# Antibody design against a CdiI immunity protein domain

The binder covers a surface of loops, strands and helices, rich in acidic side chains, on a CdiI immunity protein domain-containing protein from Sphingobacteriaceae. It is an antibody Fv, numbered sequentially along each chain. All structures here, and all verdicts on binding, come from computation rather than experiment.

Target sequence: MITIFYEHGNIDVSIWTDRLGALFLKYRTVEEAEAEFPRLVDDKKTAEGKVAIDEYIDGLEQFVKNWYEDRCDKYEFDTDQ

Starting design: VH: QVQLQQSDAELVKPGASVKISCKASGYTFTTDTMHWAKQKPEQGLEWIGYIMPLFDDTKYNEKFKGKATLTADKSSSTAYMQLNSLTSEDSAVYFCKRTGGPHWGQGTTLTVSS VL: DIQMTQSPASLSVSVGETVTITCRASENIDGYLAWYQQKQGKSPQLLVYAASNLADGVPSRFSGSGSGTQYSLKINSLQSEDFGSYYCQHNYELPFTFGGGTRLEIK

A model of the two together, with the target as the first chain:
Amino acid sequence: MITIFYEHGNIDVSIWTDRLGALFLKYRTVEEAEAEFPRLVDDKKTAEGKVAIDEYIDGLEQFVKNWYEDRCDKYEFDTDQ
Amino acid sequence: QVQLQQSDAELVKPGASVKISCKASGYTFTTDTMHWAKQKPEQGLEWIGYIMPLFDDTKYNEKFKGKATLTADKSSSTAYMQLNSLTSEDSAVYFCKRTGGPHWGQGTTLTVSS
Amino acid sequence: DIQMTQSPASLSVSVGETVTITCRASENIDGYLAWYQQKQGKSPQLLVYAASNLADGVPSRFSGSGSGTQYSLKINSLQSEDFGSYYCQHNYELPFTFGGGTRLEIK
């Protein structure tokens, strides 16, 4: 379960959640009104600050892309979309 | 009420180690990251690193790798910073600070003197 | 590392004046910036987060602004309790560096 903690007025949280939703990943968000650092917590990993969160989601996107490409090559449209 | 209570001032000799504590209350300690900062008298604040107590996940400013070690005790809701191989350059006030709100510890003064 | 250049280093001003303190980041930080006030012998206190959001309980005479690499803290109608030191800090990427500070002295 991915949880994003974010400060009030953070404009990147909707971008991060859209990216996670596009990967069909479960997530939740928690607003901490006067938090000074956004953070993402996933299993035993913490990413704090914008760049670390962006890079974590970049990695998830690459992993999912590699997974679909590998399975598509092997089973050619055998998996549901 | 959120509180971060730091350990008392320390006077230590060069080459020694010290362990500064930050006891948290009034919030969920384990899922909130704890940051540490250094402040020397004549100049500014330096960010040292943070710990996520639930997993002992740590990140350090490269400048403080090998100097500082961050740990946490979940059962006592206490974060710790150990400083090793102390020199006069380590004499400063050290603060803990949580991420999930605007709360800072009161500071711990470290004096390294021969 | 992103360097935060804070100016001025010190100011001597009278009650009732308006003060502007600036921070310049060496790289874009997309509004991931906080401002702190620190009274002598005390811990820093949050004034502004996310460049422009006032922390709870902070008087409306304080305001933060800026984007990209340029950020400002403005204090309108300075009060005697506003003297002390002010710091910016970015929270864009590790390490989360501070500005060098601004010492605000009341005449």

Each variant is built on and compared with the baseline, the best design up to that point.

## The light-chain loops and neighboring heavy-chain contacts

The first variant has three light-chain mutations: valine in place of Tyr32, serine in place of Asp56 and lysine in place of Asn91. Tyr32 hydrogen-bonds to the target's Asn10 and Asp12 and lies against Asp12, Pro38 and Lys50. Asp56 bonds through its backbone to the target's like-charged Glu34, while Asn91 bonds to the Glu36 backbone and touches Phe37. The variant comes out behind in the prediction. Its placement is uncertain, and no single mutation can be blamed.

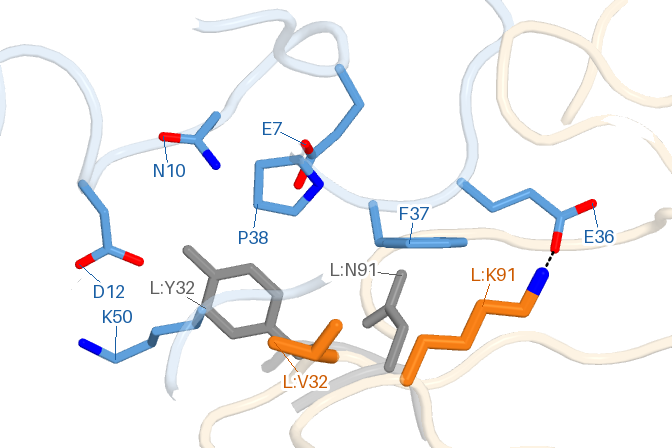
Light-chain Tyr32 to valine and Asn91 to lysine near the target's Asn10, Asp12 and Phe37, with old side chains gray, new ones orange and target residues blue. Only one of the repeated predictions is pictured each time, with dashes for its possible hydrogen bonds; a bond that most other predictions lack is treated as absent in the text.

Next comes arginine in place of heavy-chain Tyr50, whose ring rests on the target's Glu48. By the score, the two designs are about level. Arginine could in principle pair with glutamate, but the model settles on no reliable arrangement that would show this.

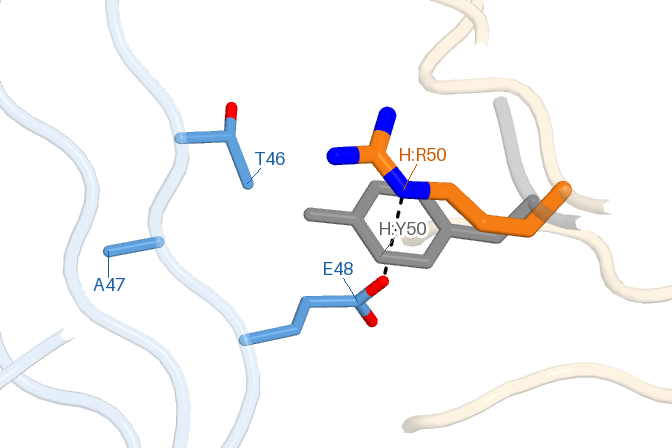
Heavy-chain Tyr50 to arginine, beside the target's Thr46, Ala47 and Glu48.

Asparagine in place of light-chain Tyr32 changes only the residue that reaches the target's Asn10, Asp12, Pro38 and Lys50. This variant is less likely to bind, by the model, and has no dependable pose. Asparagine can form hydrogen bonds but is probably too short to make the ones tyrosine makes.

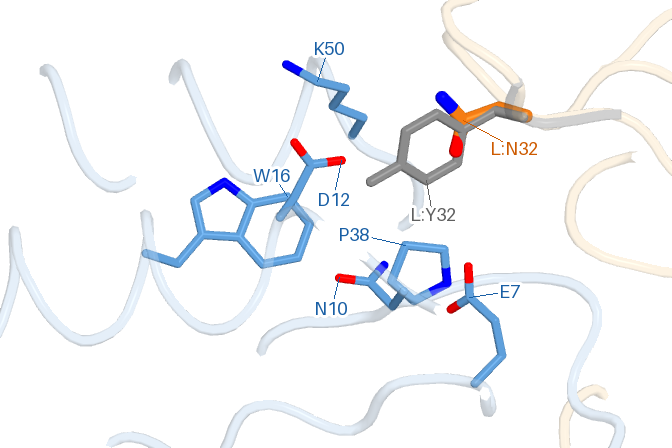
Light-chain Tyr32 to asparagine, among the target's Asn10, Asp12, Pro38 and Lys50.

In CDR-H3, threonine in place of heavy-chain Pro102 alters a residue that sits against the target's Glu34. The result is a predicted loss. The complex is too uncertain for contacts to explain it.

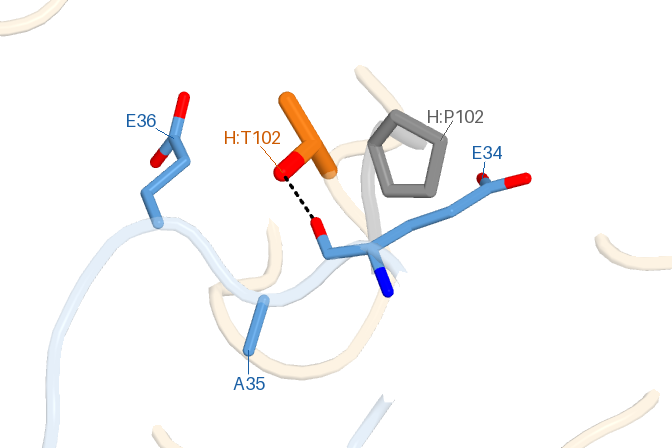
Heavy-chain Pro102 to threonine, near the target's Glu34, Ala35 and Glu36.

Another variant combines glutamine in place of heavy-chain Thr99, phenylalanine in place of light-chain Tyr32 and glycine in place of light-chain Tyr49. Thr99 hydrogen-bonds to the target's Glu48 and Glu36 backbone, Tyr32 bonds to Asn10 and Asp12, and Tyr49 covers Glu7, His8 and Glu34. The combination is inferior by the score. It cannot be positioned reliably; disturbing several contact sites at once is a plausible cause. The starting design remains the baseline.

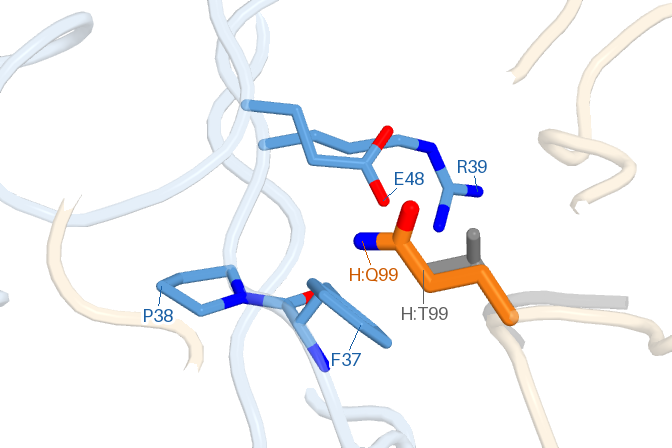
Heavy-chain Thr99 to glutamine, overlaid on the earlier design's pose near the target's Phe37, Arg39 and Glu48.

## CDR-H3 and CDR-L3 around the target's acidic loop

Phenylalanine in place of heavy-chain Gly101 adds a ring where the binder only grazes the target's Glu34 and Ala35. The prediction puts this variant far ahead, and it becomes the baseline. The ring lies against the target's Glu32, Glu34 and Ala35, and heavy-chain Gly100 gains a backbone hydrogen bond with Glu36, although heavy-chain Thr31 and Asp57 lose bonds to Arg39 and the Thr46 backbone. In this setting, the ring probably helps seat CDR-H3 by covering the nonpolar parts of the target's loop.

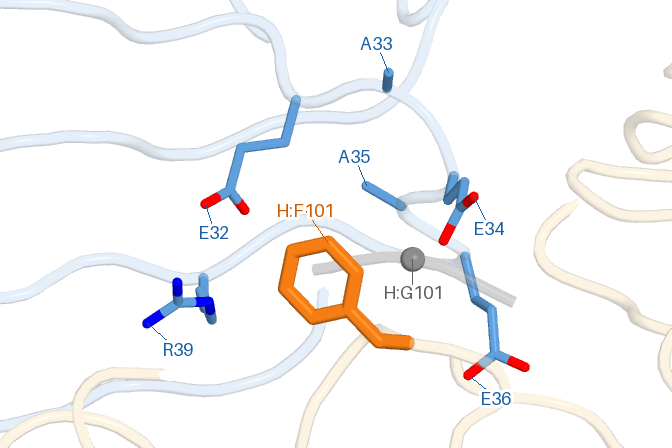
Heavy-chain Gly101 to phenylalanine, along the target's Glu32, Glu34, Ala35 and Glu36.

The following variant carries glutamate in place of heavy-chain Pro102, lysine in place of light-chain Leu94 and isoleucine in place of light-chain Phe96. Pro102 now touches the target's Glu34 and Glu36, Leu94 skims Glu48, and Phe96 presses on Phe37 and Glu48. A large predicted loss follows, with no trustworthy pose. Added negative charge beside the target's glutamates and the missing ring are both suspects.

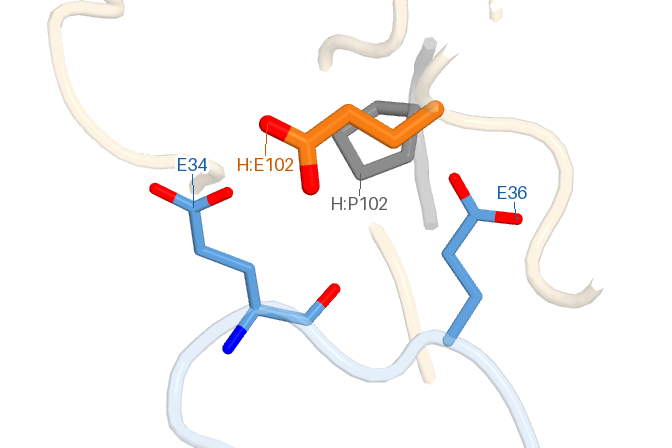
Heavy-chain Pro102 to glutamate, beside the target's Glu34 and Glu36.

With alanine in place of heavy-chain Phe101, a methyl group stands in for the side chain on the target's Glu32, Glu34 and Ala35. By the model, binding is far less likely. The pose is unresolved, but the result suggests that this baseline relies on the ring's coverage.

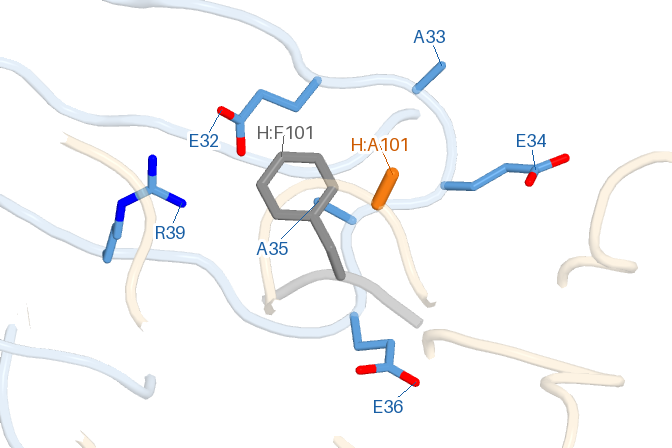
Heavy-chain Phe101 to alanine, near the target's Glu32, Glu34 and Ala35.

Valine in place of light-chain Phe96 is the sole mutation in the next variant, at the contact with the target's Phe37 and Glu48. It falls far behind in the prediction and finds no firm placement. A short, branched side chain probably cannot fill the space next to the target's Phe37.

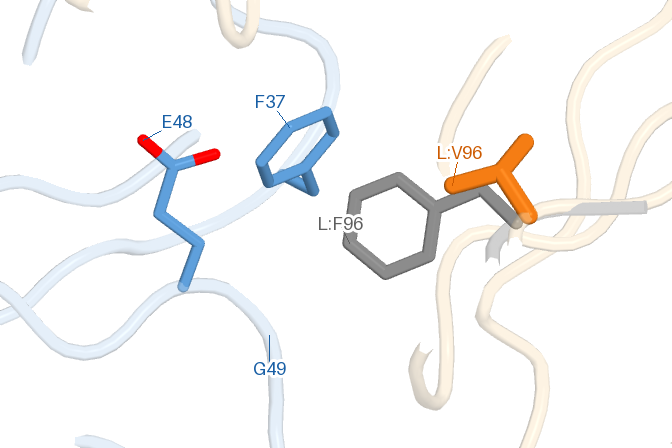
Light-chain Phe96 to valine, facing the target's Phe37, Glu48 and Gly49.

Histidine in place of heavy-chain Phe101 offers a different ring to the target's Glu32, Glu34 and Ala35. The score rates it far inferior. No reliable contacts emerge, but histidine may be too small or polar to do what phenylalanine does in this baseline.

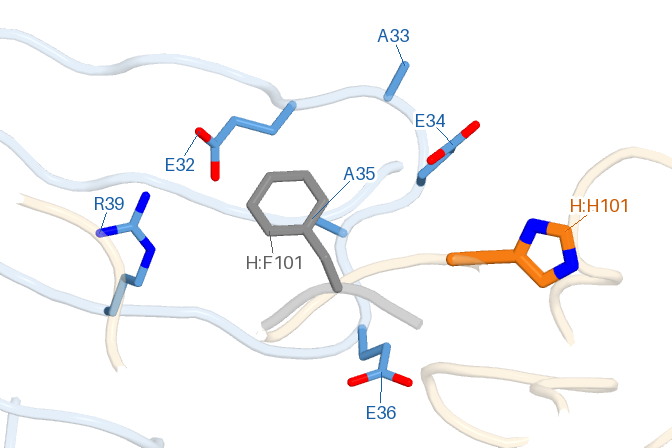
Heavy-chain Phe101 to histidine, overlaid on the earlier design's pose by the target's Glu32, Glu34 and Ala35.

Histidine in place of light-chain Asn91 changes another neighbor of the target's Phe37. This brings a large predicted gain and is carried forward. His91 keeps the Phe37 contact, light-chain Phe96 picks up the target's Gly49, and heavy-chain Thr99 loses touch with Arg39. A flat ring may fit Phe37 better than an amide does, though such modest contact changes do not fully explain the gain.

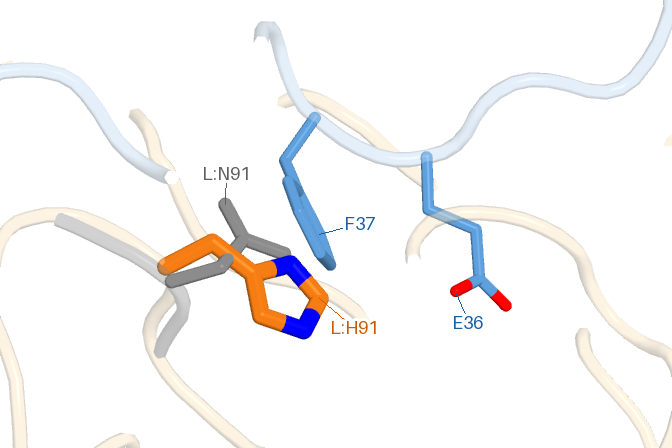
Light-chain Asn91 to histidine, next to the target's Glu36 and Phe37.

## The heavy-chain loops and the aromatic contacts

Three heavy-chain mutations arrive together: serine in place of Phe29, glycine in place of Asp56 and arginine in place of Pro102. Only Pro102 has steady contacts, with the target's Glu34 and Glu36. The variant is superior by the score, and all three enter the baseline. Arg102 lies against the target's Glu34 and bonds to it through its own backbone, while Ser29 and Gly56 make no lasting contact. Heavy-chain Thr31 regains its bond to the target's Arg39 and meets Phe5 and Val41, but heavy-chain Thr99 and Gly100 lose bonds to Glu48 and Glu36. A more positive binder may suit this acidic surface, though Arg102 shows no salt bridge and the credit cannot be divided.

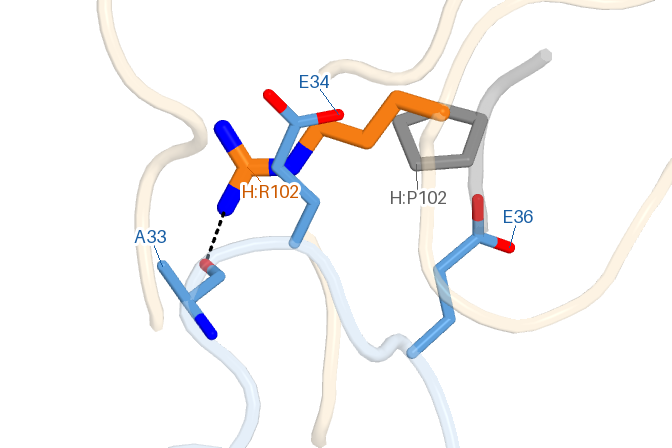
Heavy-chain Pro102 to arginine, near the target's Ala33, Glu34 and Glu36.

Glutamate in place of heavy-chain Phe55 puts a charge where a ring leans on the target's Lys44. The prediction is essentially unchanged, so the baseline stays. Glu55 keeps that contact and adds a salt bridge to Lys44, while heavy-chain Thr31 loses the target's Phe5. The new ion pair may only just repay the cost of shedding water.

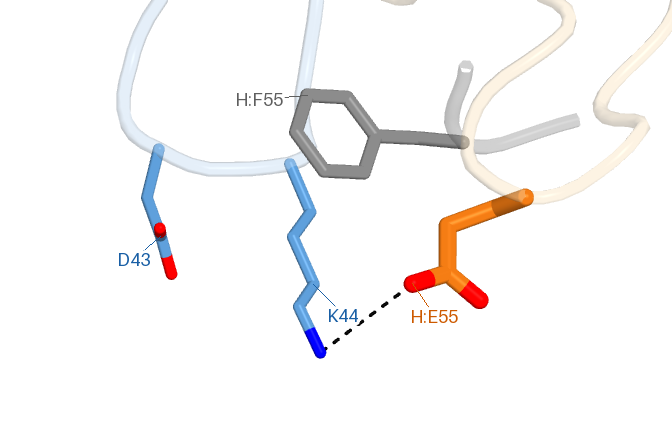
Heavy-chain Phe55 to glutamate, beside the target's Asp43 and Lys44.

The next variant has isoleucine in place of heavy-chain Thr33, aspartate in place of heavy-chain Gly100 and tyrosine in place of light-chain Phe96. Thr33 hydrogen-bonds to the target's Glu48 and touches Thr46, Gly100 brushes Glu32 and Glu34, and Phe96 meets Phe37, Glu48 and Gly49. The model finds this variant much less likely to bind. Tyr96 adds hydrogen bonds to the target's Glu48, but Ile33 cannot keep threonine's bond, Asp100 sits near the like-charged Glu32, and heavy-chain Tyr50 lets go of Thr46. Repulsion and lost bonds may outweigh the new ones, though no mutation is isolated.

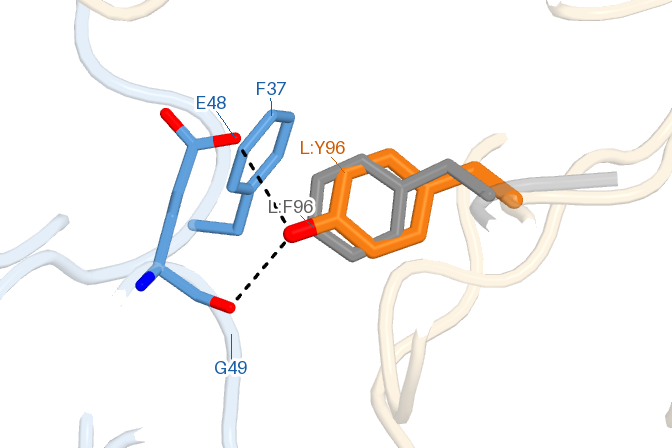
Light-chain Phe96 to tyrosine, against the target's Phe37, Glu48 and Gly49.

Phenylalanine in place of light-chain Tyr32, now alone, removes the hydroxyl from a residue that bonds to the target's Asn10 and Asp12 and rests on Pro38 and Lys50. It comes out behind in the prediction. The ring still meets Pro38 and Lys50, but the hydrogen bonds are gone. Together with the asparagine result, this suggests that the site needs a polar group held at tyrosine's reach.

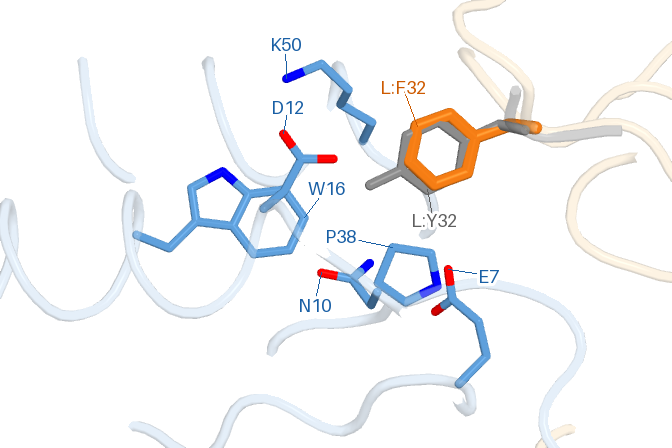
Light-chain Tyr32 to phenylalanine, among the target's Asn10, Asp12, Pro38 and Lys50.

Glycine in place of heavy-chain Phe101 restores the original residue where, in the current baseline, the ring only grazes the target's Glu34. The score shows no clear difference, and phenylalanine is retained. Gly101 lightly touches the target's Glu34 and Glu36, and heavy-chain Arg102 now bonds to the backbone of Glu34. The intervening mutations appear to have made the ring dispensable.

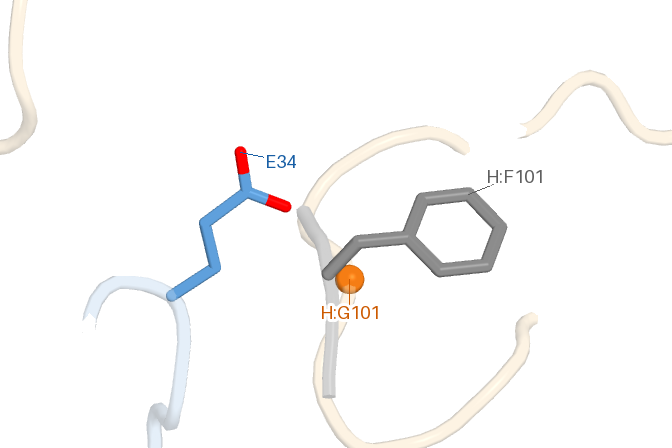
Heavy-chain Phe101 to glycine, near the target's Glu34.

## The whole interface

The best design carries heavy-chain Ser29, Gly56, Phe101 and Arg102, with light-chain His91. It stands far ahead of the starting design in the prediction, and its interface is modelled with confidence.

Final design: VH: QVQLQQSDAELVKPGASVKISCKASGYTSTTDTMHWAKQKPEQGLEWIGYIMPLFGDTKYNEKFKGKATLTADKSSSTAYMQLNSLTSEDSAVYFCKRTGFRHWGQGTTLTVSS VL: DIQMTQSPASLSVSVGETVTITCRASENIDGYLAWYQQKQGKSPQLLVYAASNLADGVPSRFSGSGSGTQYSLKINSLQSEDFGSYYCQHHYELPFTFGGGTRLEIK

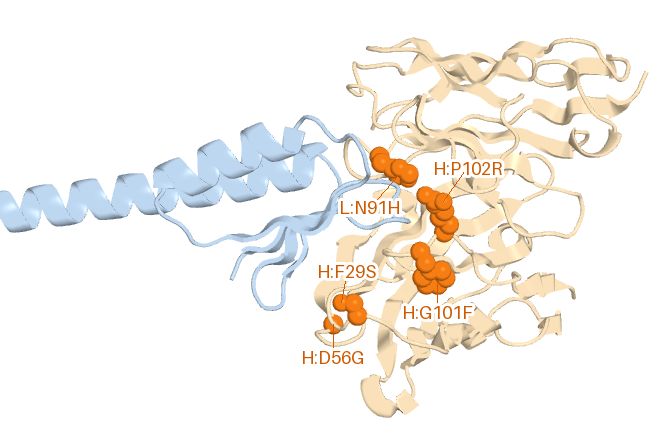
The final complex, with the target pale blue, the binder pale orange and the side chains that differ from the start as orange spheres.

The predictions favor rings around the target's Phe37, namely light-chain His91 and Phe96, and a tyrosine at light-chain position 32 to reach Asn10 and Asp12. The best model also gives the target's glutamates polar partners: heavy-chain Lys97 and light-chain Tyr36 for Glu36, and heavy-chain Thr33 and His35 for Glu48. Most of those partners, like the salt bridge from heavy-chain Asp32 to the target's Arg39, are never varied, so their importance is inferred from structure.

Along the target's acidic loop, phenylalanine at heavy-chain position 101 is strongly favored while Pro102 follows it, but glycine serves about equally in the later background with Arg102. Heavy-chain position 55 accepts either phenylalanine or glutamate against the target's Lys44. The predictions argue against shrinking light-chain Phe96 or removing the hydroxyl of light-chain Tyr32. More tentatively, since the evidence comes from combined mutations, they also disfavor acidic CDR-H3 residues facing the target's Glu32, Glu34 and Glu36.